Researcher: The target is a DUF1284 domain-containing protein from Vibrio sp. SS-MA-C1-2, and the binder is an 80-residue miniprotein.

Target sequence: MIKLRPHHLLCCLTFSGKGYTQAFIDNYYQIIGRLKKQEKVKIVASPDDICSPVCQDKSHHCFESRITARDQAVLEDFERYTDLHLKVDSIIEPNLLFNDEIQKFFKQDLIRTGCIDCQWKDLCDLEAENNFSSAVLNRKEV

Starting binder, the first template: GKEEEKEFRFMLQLLKRITKKARREGLKEADDLEKLYNLYEATRGRLTQSKMRAEGFSESFFDFLYDNYPYLYYEFQPNN

The two are predicted to dock like this:
Amino acid sequence: MIKLRPHHLLCCLTFSGKGYTQAFIDNYYQIIGRLKKQEKVKIVASPDDICSPVCQDKSHHCFESRITARDQAVLEDFERYTDLHLKVDSIIEPNLLFNDEIQKFFKQDLIRTGCIDCQWKDLCDLEAENNFSSAVLNRKEV
Amino acid sequence: GKEEEKEFRFMLQLLKRITKKARREGLKEADDLEKLYNLYEATRGRLTQSKMRAEGFSESFFDFLYDNYPYLYYEFQPNN
Repeated sequence: MIKLRPHHLLCCLTFSGKGYTQAFIDNYYQIIGRLKKQEKVKIVASPDDICSPVCQDKSHHCFESRITARDQAVLEDFERYTDLHLKVDSIIEPNLLFNDEIQKFFKQDLIRTGCIDCQWKDLCDLEAENNFSSAVLNRKEV
Repeated sequence: GKEEEKEFRFMLQLLKRITKKARREGLKEADDLEKLYNLYEATRGRLTQSKMRAEGFSESFFDFLYDNYPYLYYEFQPNN
């Protein structure tokens, strides 16, 4: 089961291989591979499986950050525009989170309240403008 | 190949977008971001922080990247 904090639901849509360290990027590729195989997602506060390579030495910092305003904004947007009723501890299939309808909402800025102050916003905006064409989640396997 | 060319074009688009935003916001780093765009294009994406320092980029510019665009800061680190 893959543990994802709410705002990482949006980040997974746009992940194109850019990140922090190579260890972070390699872990992210592995998480996306598991999502493509439809491994179930558990919505968590913090830390999650994407953050784990950067949180391990300072685990108390990650555990003190349960729900941020960013994560809450994502959950509220999903409640407003989908029938998923996501909350912390929800278990859900990846195909309900990562599909054409959710990408459409992303492009329309309907679910991006949590992105406003994100360091990644310019990268994610460009990926969405390019119809997620570089996103690892959308890459076809040969 | 195709994937390397696609990443190169994506990075050029990204750097241009960020430079235009910095110009619009009046950031002092806008000139350095444009220089980064031009250097990235000239090297066909074969660019490292070491090369950027040799071209005169300051440590304050690297601090700016770390604080505002960390994925660019890490993009140009050597892997060994």

Modeller: Both the complexes and the changes in binding discussed here are computed by a model that scores predicted interfaces; none of it is measured.

Researcher: Begin at the binder's C-terminal tail, with N80->R. What does that edit do?

Modeller: Predicted binding is stronger, so this mutant becomes the template. N80 has no lasting contact with the target. R80 makes light contact with target G17, Y20, Q22 and I25. The likely reason is size: arginine's longer side chain can reach a surface that asparagine leaves alone.

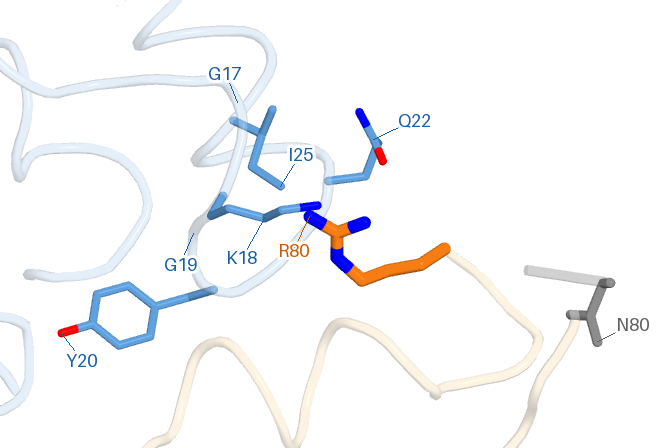
N80->R on the binder, with the old side chain in gray, the new one in orange and target residues G17, K18, G19, Y20, Q22 and I25 in blue. Only one of the repeated predictions is pictured each time, with dashes for its possible hydrogen bonds; the text goes by what most predictions agree on, which may be fewer bonds.

Researcher: Next, Y66->S/D67->Q/Y74->T. The first two sit in helix 4 and the third in helix 5.

Modeller: Predicted binding is weaker, and the template stays. Y66 grazes target Q119, and S66 loses even that. Position 67 keeps its hydrogen bond to Q119, because the binder's backbone makes it, whichever side chain is there. Y74 lies against target Y20 and T21. T74 still touches both, and its side chain adds hydrogen bonds to the backbone of G19 and Y20. Binder E75 loses its packing against K18. Smaller side chains at 66 and 74 may simply cover less of the target, but the edits can't be separated.

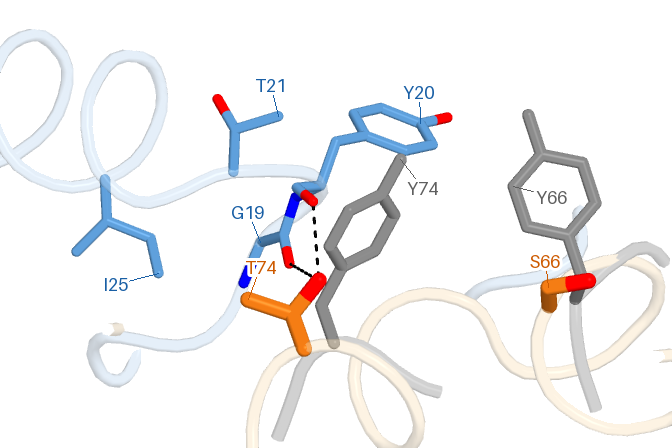
Y66->S and Y74->T on the binder, near target residues G19, Y20, T21 and I25.

Researcher: What about Y69->F/Y71->L? One is in the loop before helix 5, the other in helix 5 itself.

Modeller: There is a large predicted loss, so the template is unchanged. Y69 both hydrogen-bonds to target D122 and packs against it, whereas F69 only grazes it. L71 keeps Y71's contacts with W120 and L123 and adds K18, while binder P70 comes away from Y20. Phenylalanine has no hydroxyl to bond with D122, which probably hurts. How much of the loss belongs to L71 is unclear.

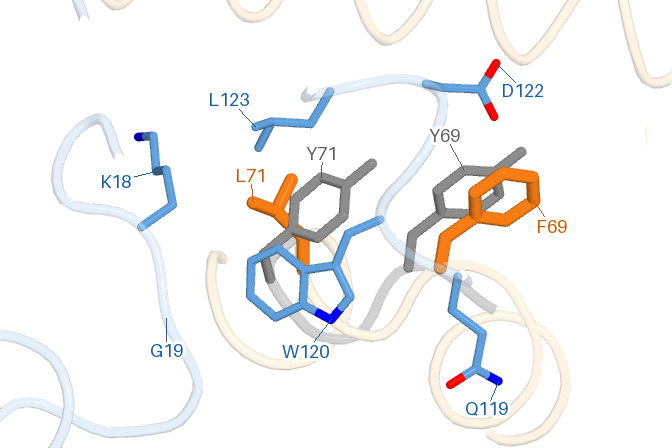
Y69->F and Y71->L on the binder, near target residues K18, G19, Q119, W120, D122 and L123.

Researcher: Try E7->V/K21->M/Y69->Q, with two edits in helix 1 and one in the loop.

Modeller: Predicted affinity falls sharply, and the template stands. In it, E7 forms a salt bridge with target K18, K21 forms one with D122, and Y69 hydrogen-bonds to D122. The model can't place this mutant reliably on the target, so its new contacts can't be read. Valine and methionine carry no charge, so losing both salt bridges is a plausible cause, though the share of each edit is unknown.

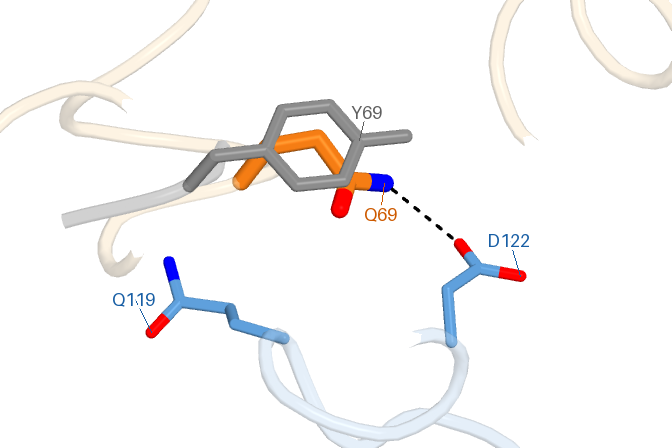
Y69->Q on the binder, near target residues Q119 and D122.

Researcher: And E7->M/R17->E/R80->M? That is two positions in helix 1 plus the tail.

Modeller: This is another large predicted loss; the template holds. M7 rests on target S16 and K18 but gives up the salt bridge to K18. R17's salt bridge with E129 disappears, and E17 finds no stable partner. M80 loses R80's light contacts. Elsewhere, binder Q13 drops its hydrogen bond to N130, and I18 its packing on D122. Placing a negative charge at 17, near the acidic E129, is a likely problem, but it comes bundled with two other edits.

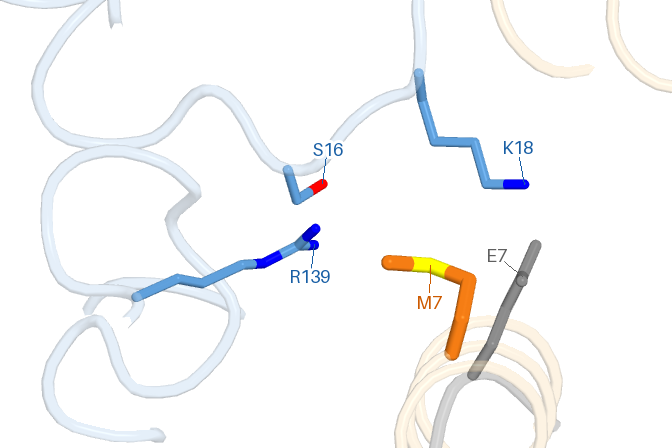
E7->M on the binder, near target residues S16, K18 and R139.

Researcher: Staying at the start of helix 1, what does K6->F/E7->Y do?

Modeller: Predicted binding is much weaker, and the template remains. K6's side chain hydrogen-bonds to the backbone of target S133; F6 only skims S134. Y7 packs against K18 without the salt bridge E7 had. Binder F10 picks up a contact with K18, while E75 loses its own packing and salt bridge there. Neither new ring can replace the charge it removes, which probably matters, though the two edits can't be told apart.

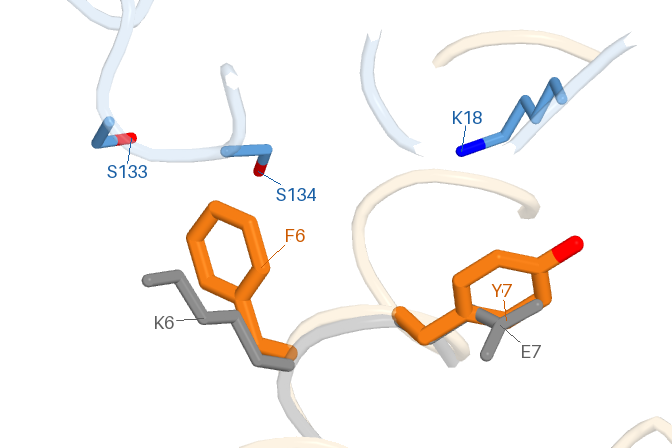
K6->F and E7->Y on the binder, near target residues K18, S133 and S134.

Researcher: Now a single edit farther along helix 1: K21->L.

Modeller: It brings a large predicted loss, and the template is kept. K21's salt bridge with target D122 goes, leaving L21 with only slight contact. Binder F10 also loses its packing on E127. With one edit, the loss traces to position 21. An uncharged leucine has little to offer an acidic residue.

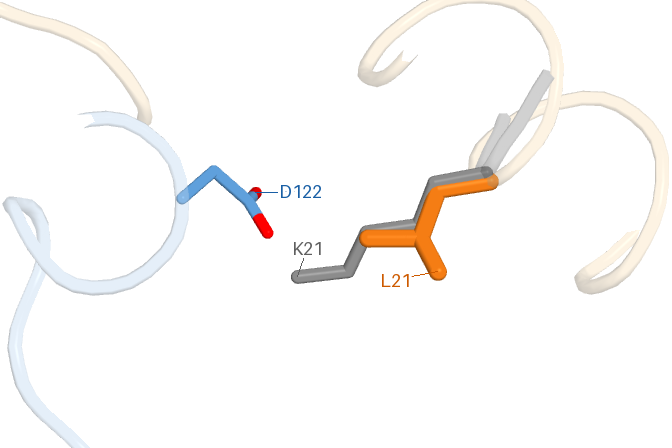
K21->L on the binder, near target residue D122.

Researcher: Consider E7->F/Y69->H/Y71->H.

Modeller: Predicted affinity drops by a large margin, so the template stays. The model finds no dependable placement for this mutant, which leaves no new contacts to compare. At stake are E7's salt bridge with target K18, Y69's hydrogen bond to D122, and Y71's packing on W120 and L123. Phenylalanine can't supply the negative charge at 7, a probable part of the problem; the histidines can't be judged separately.

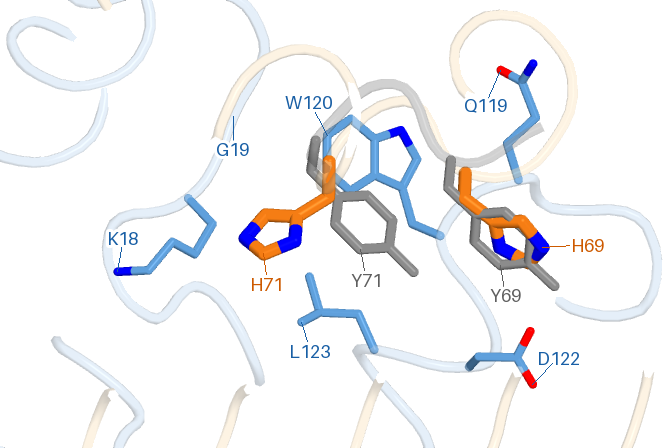
Y69->H and Y71->H on the binder, near target residues K18, G19, Q119, W120, D122 and L123.

Researcher: How about L14->Y/K21->A/Y74->H, two in helix 1 and one in helix 5?

Modeller: Predicted binding is far weaker, with no change of template. Again the binder isn't placed with any confidence. In the template, L14 packs on target D122, L123 and L126, K21 pairs with D122, and Y74 packs on Y20 and T21. Alanine removes the charge at 21, and K21->L shows that losing it can be costly on its own. What L14->Y and Y74->H contribute remains open.

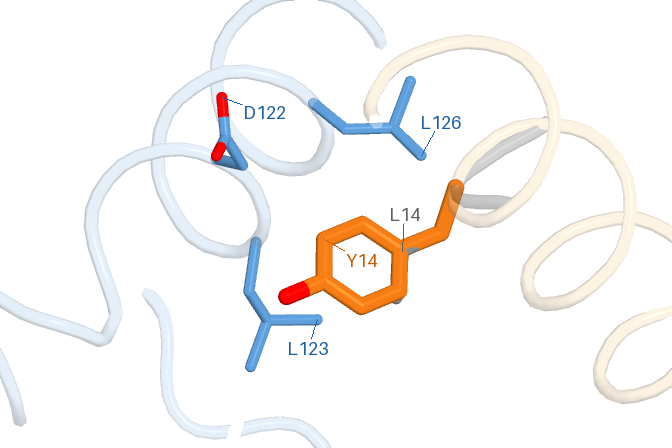
L14->Y on the binder, laid onto the earlier design's pose near target residues D122, L123 and L126.

Researcher: Then what if the charge at that position is reversed, with K21->E alone?

Modeller: Predicted binding is weaker, though the drop is smaller than with leucine. The template stays. E21 puts a negative charge close to target D122, also negative, and the two should repel. Binder R17 now forms a salt bridge with D122, while Y69 loses its hydrogen bond there. The contacts don't settle why glutamate costs less than leucine.

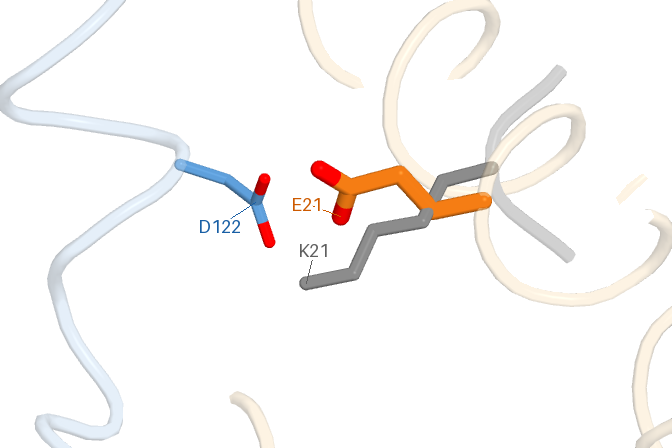
K21->E on the binder, near target residue D122.

Researcher: Next, E7->D/E25->R, both in helix 1.

Modeller: There is a predicted gain, and this mutant is the new template. D7 keeps the salt bridge with target K18, as expected when one acid replaces another. Neither E25 nor R25 has a lasting contact with the target. The contacts therefore don't explain the gain, and it can't be assigned to either edit.

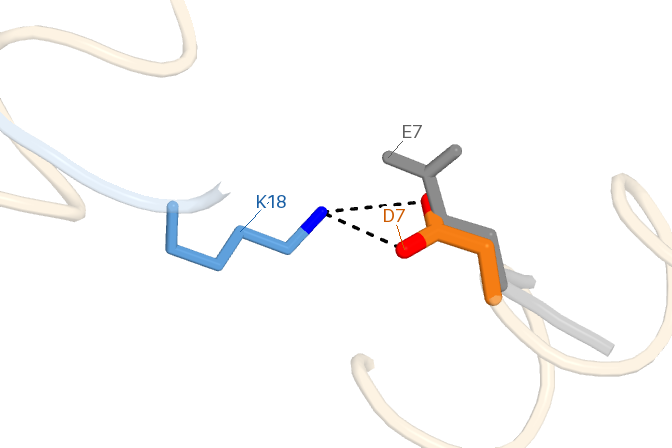
E7->D on the binder, near target residue K18.

Researcher: A small trim in helix 1: I18->V.

Modeller: Predicted affinity falls, and the template is unchanged. V18 still packs on target D122. Around it, binder R17 gains a salt bridge with D122, Y69 loses its hydrogen bond to D122, and R80 loses a backbone-to-backbone hydrogen bond with Q22. Valine is slightly smaller than isoleucine and may fill the space less well, though the lost bonds could matter as much.

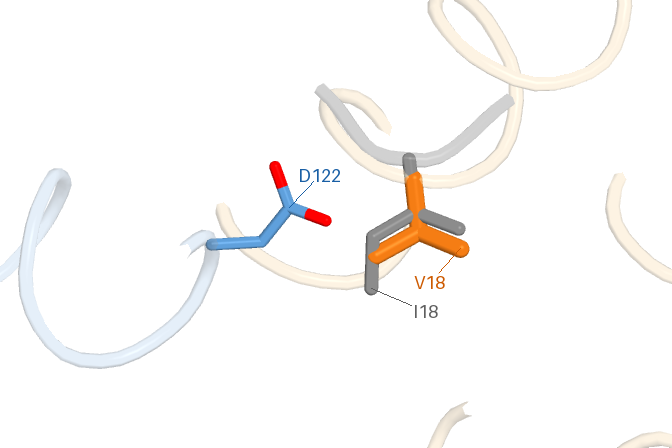
I18->V on the binder, near target residue D122.

Researcher: What happens with R17->Y/D67->K?

Modeller: Predicted binding is weaker; the template stays. R17 has salt bridges with target D125 and E129. Y17 packs on D122 instead, and binder L14 and I18 lose their packing there. K67 keeps the backbone hydrogen bond to Q119, and binder E3 gains a salt bridge with R139. Tyrosine can't replace arginine's positive charge beside two acids, a reasonable explanation, although K67 may also play a part.

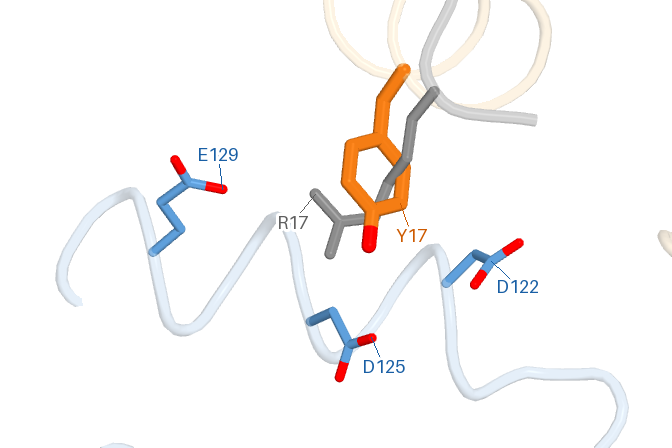
R17->Y on the binder, near target residues D122, D125 and E129.

Researcher: Try N68->L/Y71->Q/Y74->F, at the end of helix 4 and in helix 5.

Modeller: The predicted loss is large, and the template stands. L68 merely brushes target Q119, as N68 does. Q71 still touches W120 and L123, and its side chain adds hydrogen bonds to the backbone of Q119 and L123. F74 keeps Y20 and gains W120. Binder F10 gains K18 and P70 gains W120, but P70 loses Y20, Y69 its hydrogen bond to D122, and E75 its packing on K18. Glutamine lacks the aromatic ring Y71 sets against W120, which may outweigh the new bonds. The edits remain entangled.

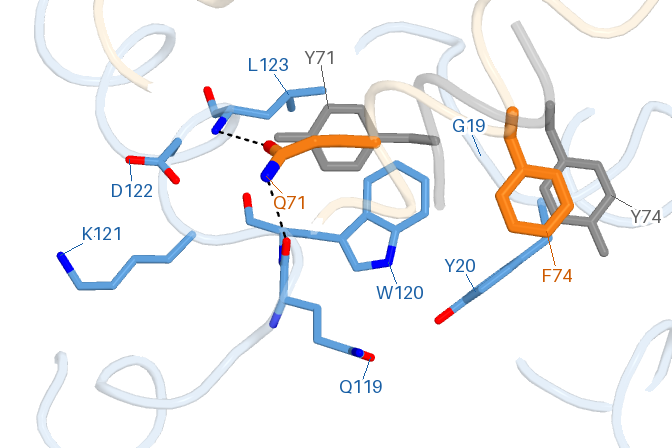
Y71->Q and Y74->F on the binder, near target residues G19, Y20, Q119, W120, K121, D122 and L123.

Researcher: And Q13->K/N68->Y/R80->S, spread over helix 1, helix 4 and the tail?

Modeller: Predicted affinity declines, leaving the template in place. K13 still packs on target L126 but loses Q13's hydrogen bond to N130. Y68 grazes Q119, much as before. R80 packs on T21, Q22 and I25 and shares a backbone-to-backbone hydrogen bond with Q22; S80 has no stable contact. E75's packing on K18 also goes. Serine is probably too short to cover what arginine covers, but it isn't tested alone here.

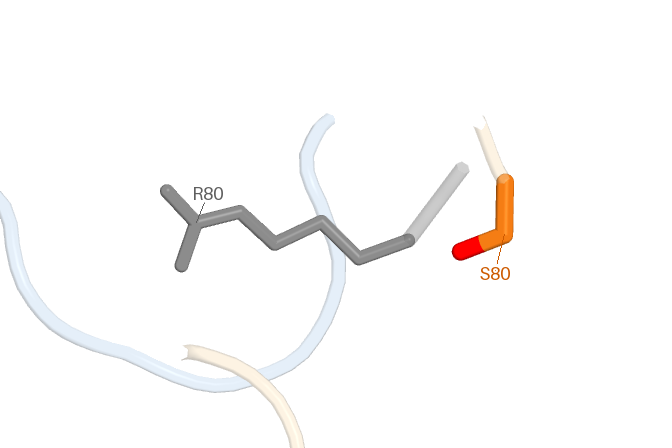
R80->S on the binder, with the old binder laid onto the new pose and no target residue close enough to be drawn.

Researcher: Then D32->S/Y74->N/R80->N, in helix 2, helix 5 and the tail.

Modeller: Predicted binding is weaker again, and the template is retained. Position 32 has no lasting target contact before or after. N74 packs on target G19, Y20 and T21, and its side chain hydrogen-bonds to the backbone of G19. Binder Y71 gains contacts with K18 and G19. N80 loses everything R80 holds. The shorter tail side chain is a likely contributor, but the mutant doesn't isolate it.

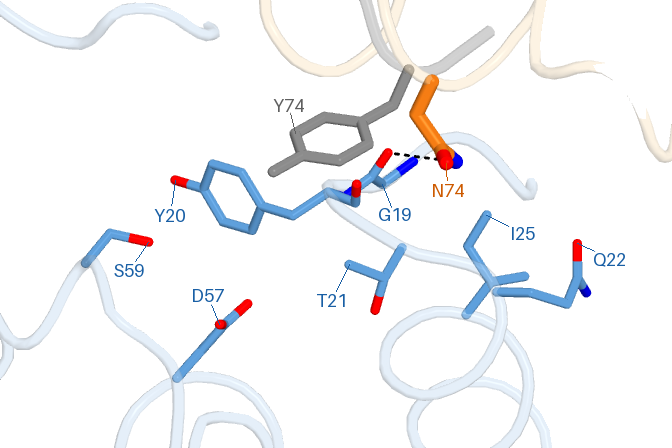
Y74->N on the binder, near target residues G19, Y20, T21, Q22, I25, D57 and S59.

Researcher: What about Q13->I/F64->Y/Q77->D?

Modeller: Predicted binding is stronger, making this mutant the template. I13 keeps the packing on target L126 and gives up the hydrogen bond to N130. Positions 64 and 77 have no steady contact in either version. Y69 loses its hydrogen bond to D122, and E75 its packing on K18. Greasy isoleucine should suit L126, but the gain may come partly or wholly from the other two edits.

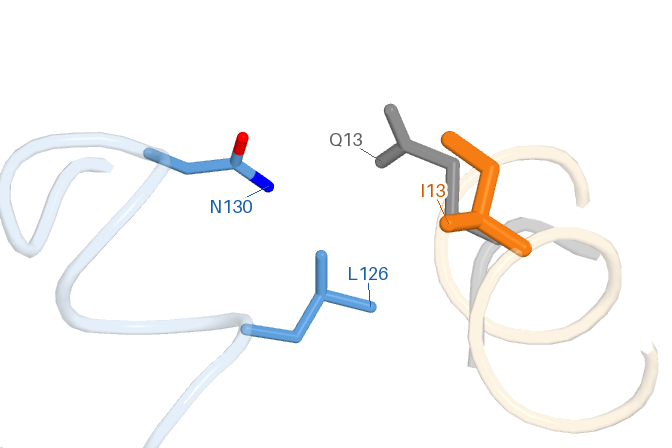
Q13->I on the binder, near target residues L126 and N130.

Researcher: Finally for the tail, R80->N by itself in this template.

Modeller: Predicted affinity falls, so R80 stays. R80 packs on target T21 and I25; N80 packs on Q22 instead. This is the first edit in reverse, and it agrees with it: the longer side chain is favored in both settings, probably for its reach.

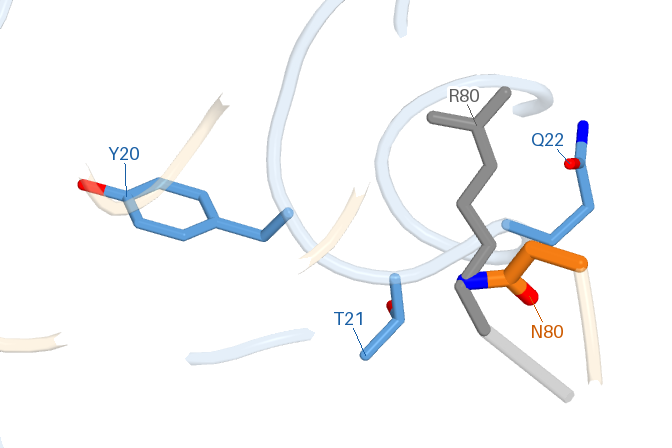
R80->N on the binder, with the old binder laid onto the new pose near target residues Y20, T21 and Q22.

Researcher: Which design is best overall?

Modeller: It is the current template, carrying E7->D, Q13->I, E25->R, F64->Y, Q77->D and N80->R. Its predicted binding is far stronger than the starting design's, and the model places it confidently.

Best design: GKEEEKDFRFMLILLKRITKKARRRGLKEADDLEKLYNLYEATRGRLTQSKMRAEGFSESFFDYLYDNYPYLYYEFDPNR

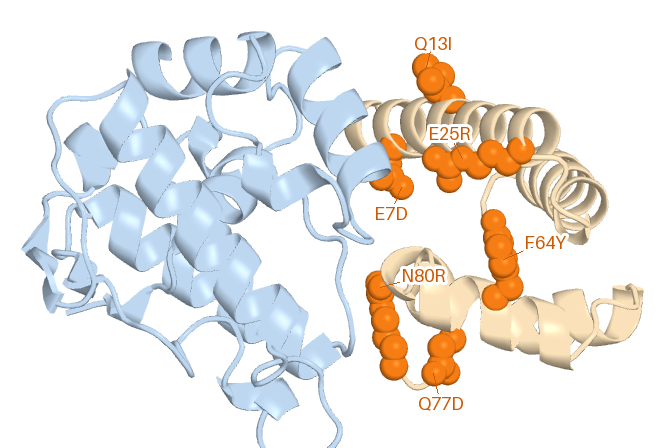
The whole complex, with the target in pale blue, the binder in pale orange and the side chains that differ from the start as orange spheres.

Researcher: So what does this target want from a binder?

Modeller: The predictions favor a charge-matched helix 1 with a greasy stripe, backed by aromatic side chains in helix 5. The clearest lesson is at 21: keep a positive charge facing target D122, since leucine and glutamate each weaken predicted binding alone. R17 likewise suits the acids D125 and E129, and position 7 suits an acid facing K18; uncharged replacements at 7 appear only in mutants with large losses, always beside other edits.

Between those charges, F10, L14 and I18 supply nonpolar packing around L123, L126 and D122. I18 is favored over valine, and I13 is compatible with a gain. In helix 5, Y71 against W120 and L123 and Y74 against Y20 and T21 look worth keeping: every mutant that replaces either is weaker, though never through that edit alone. Y69 is less certain, because the best design lacks its hydrogen bond to D122. At 67, the backbone makes the contact with Q119, so it survives side-chain changes. At 80, a long arginine is favored over asparagine.

What to avoid is acid near D122 or E129, lost charge at 7 or 21, and trading helix 5's tyrosines for a few new hydrogen bonds.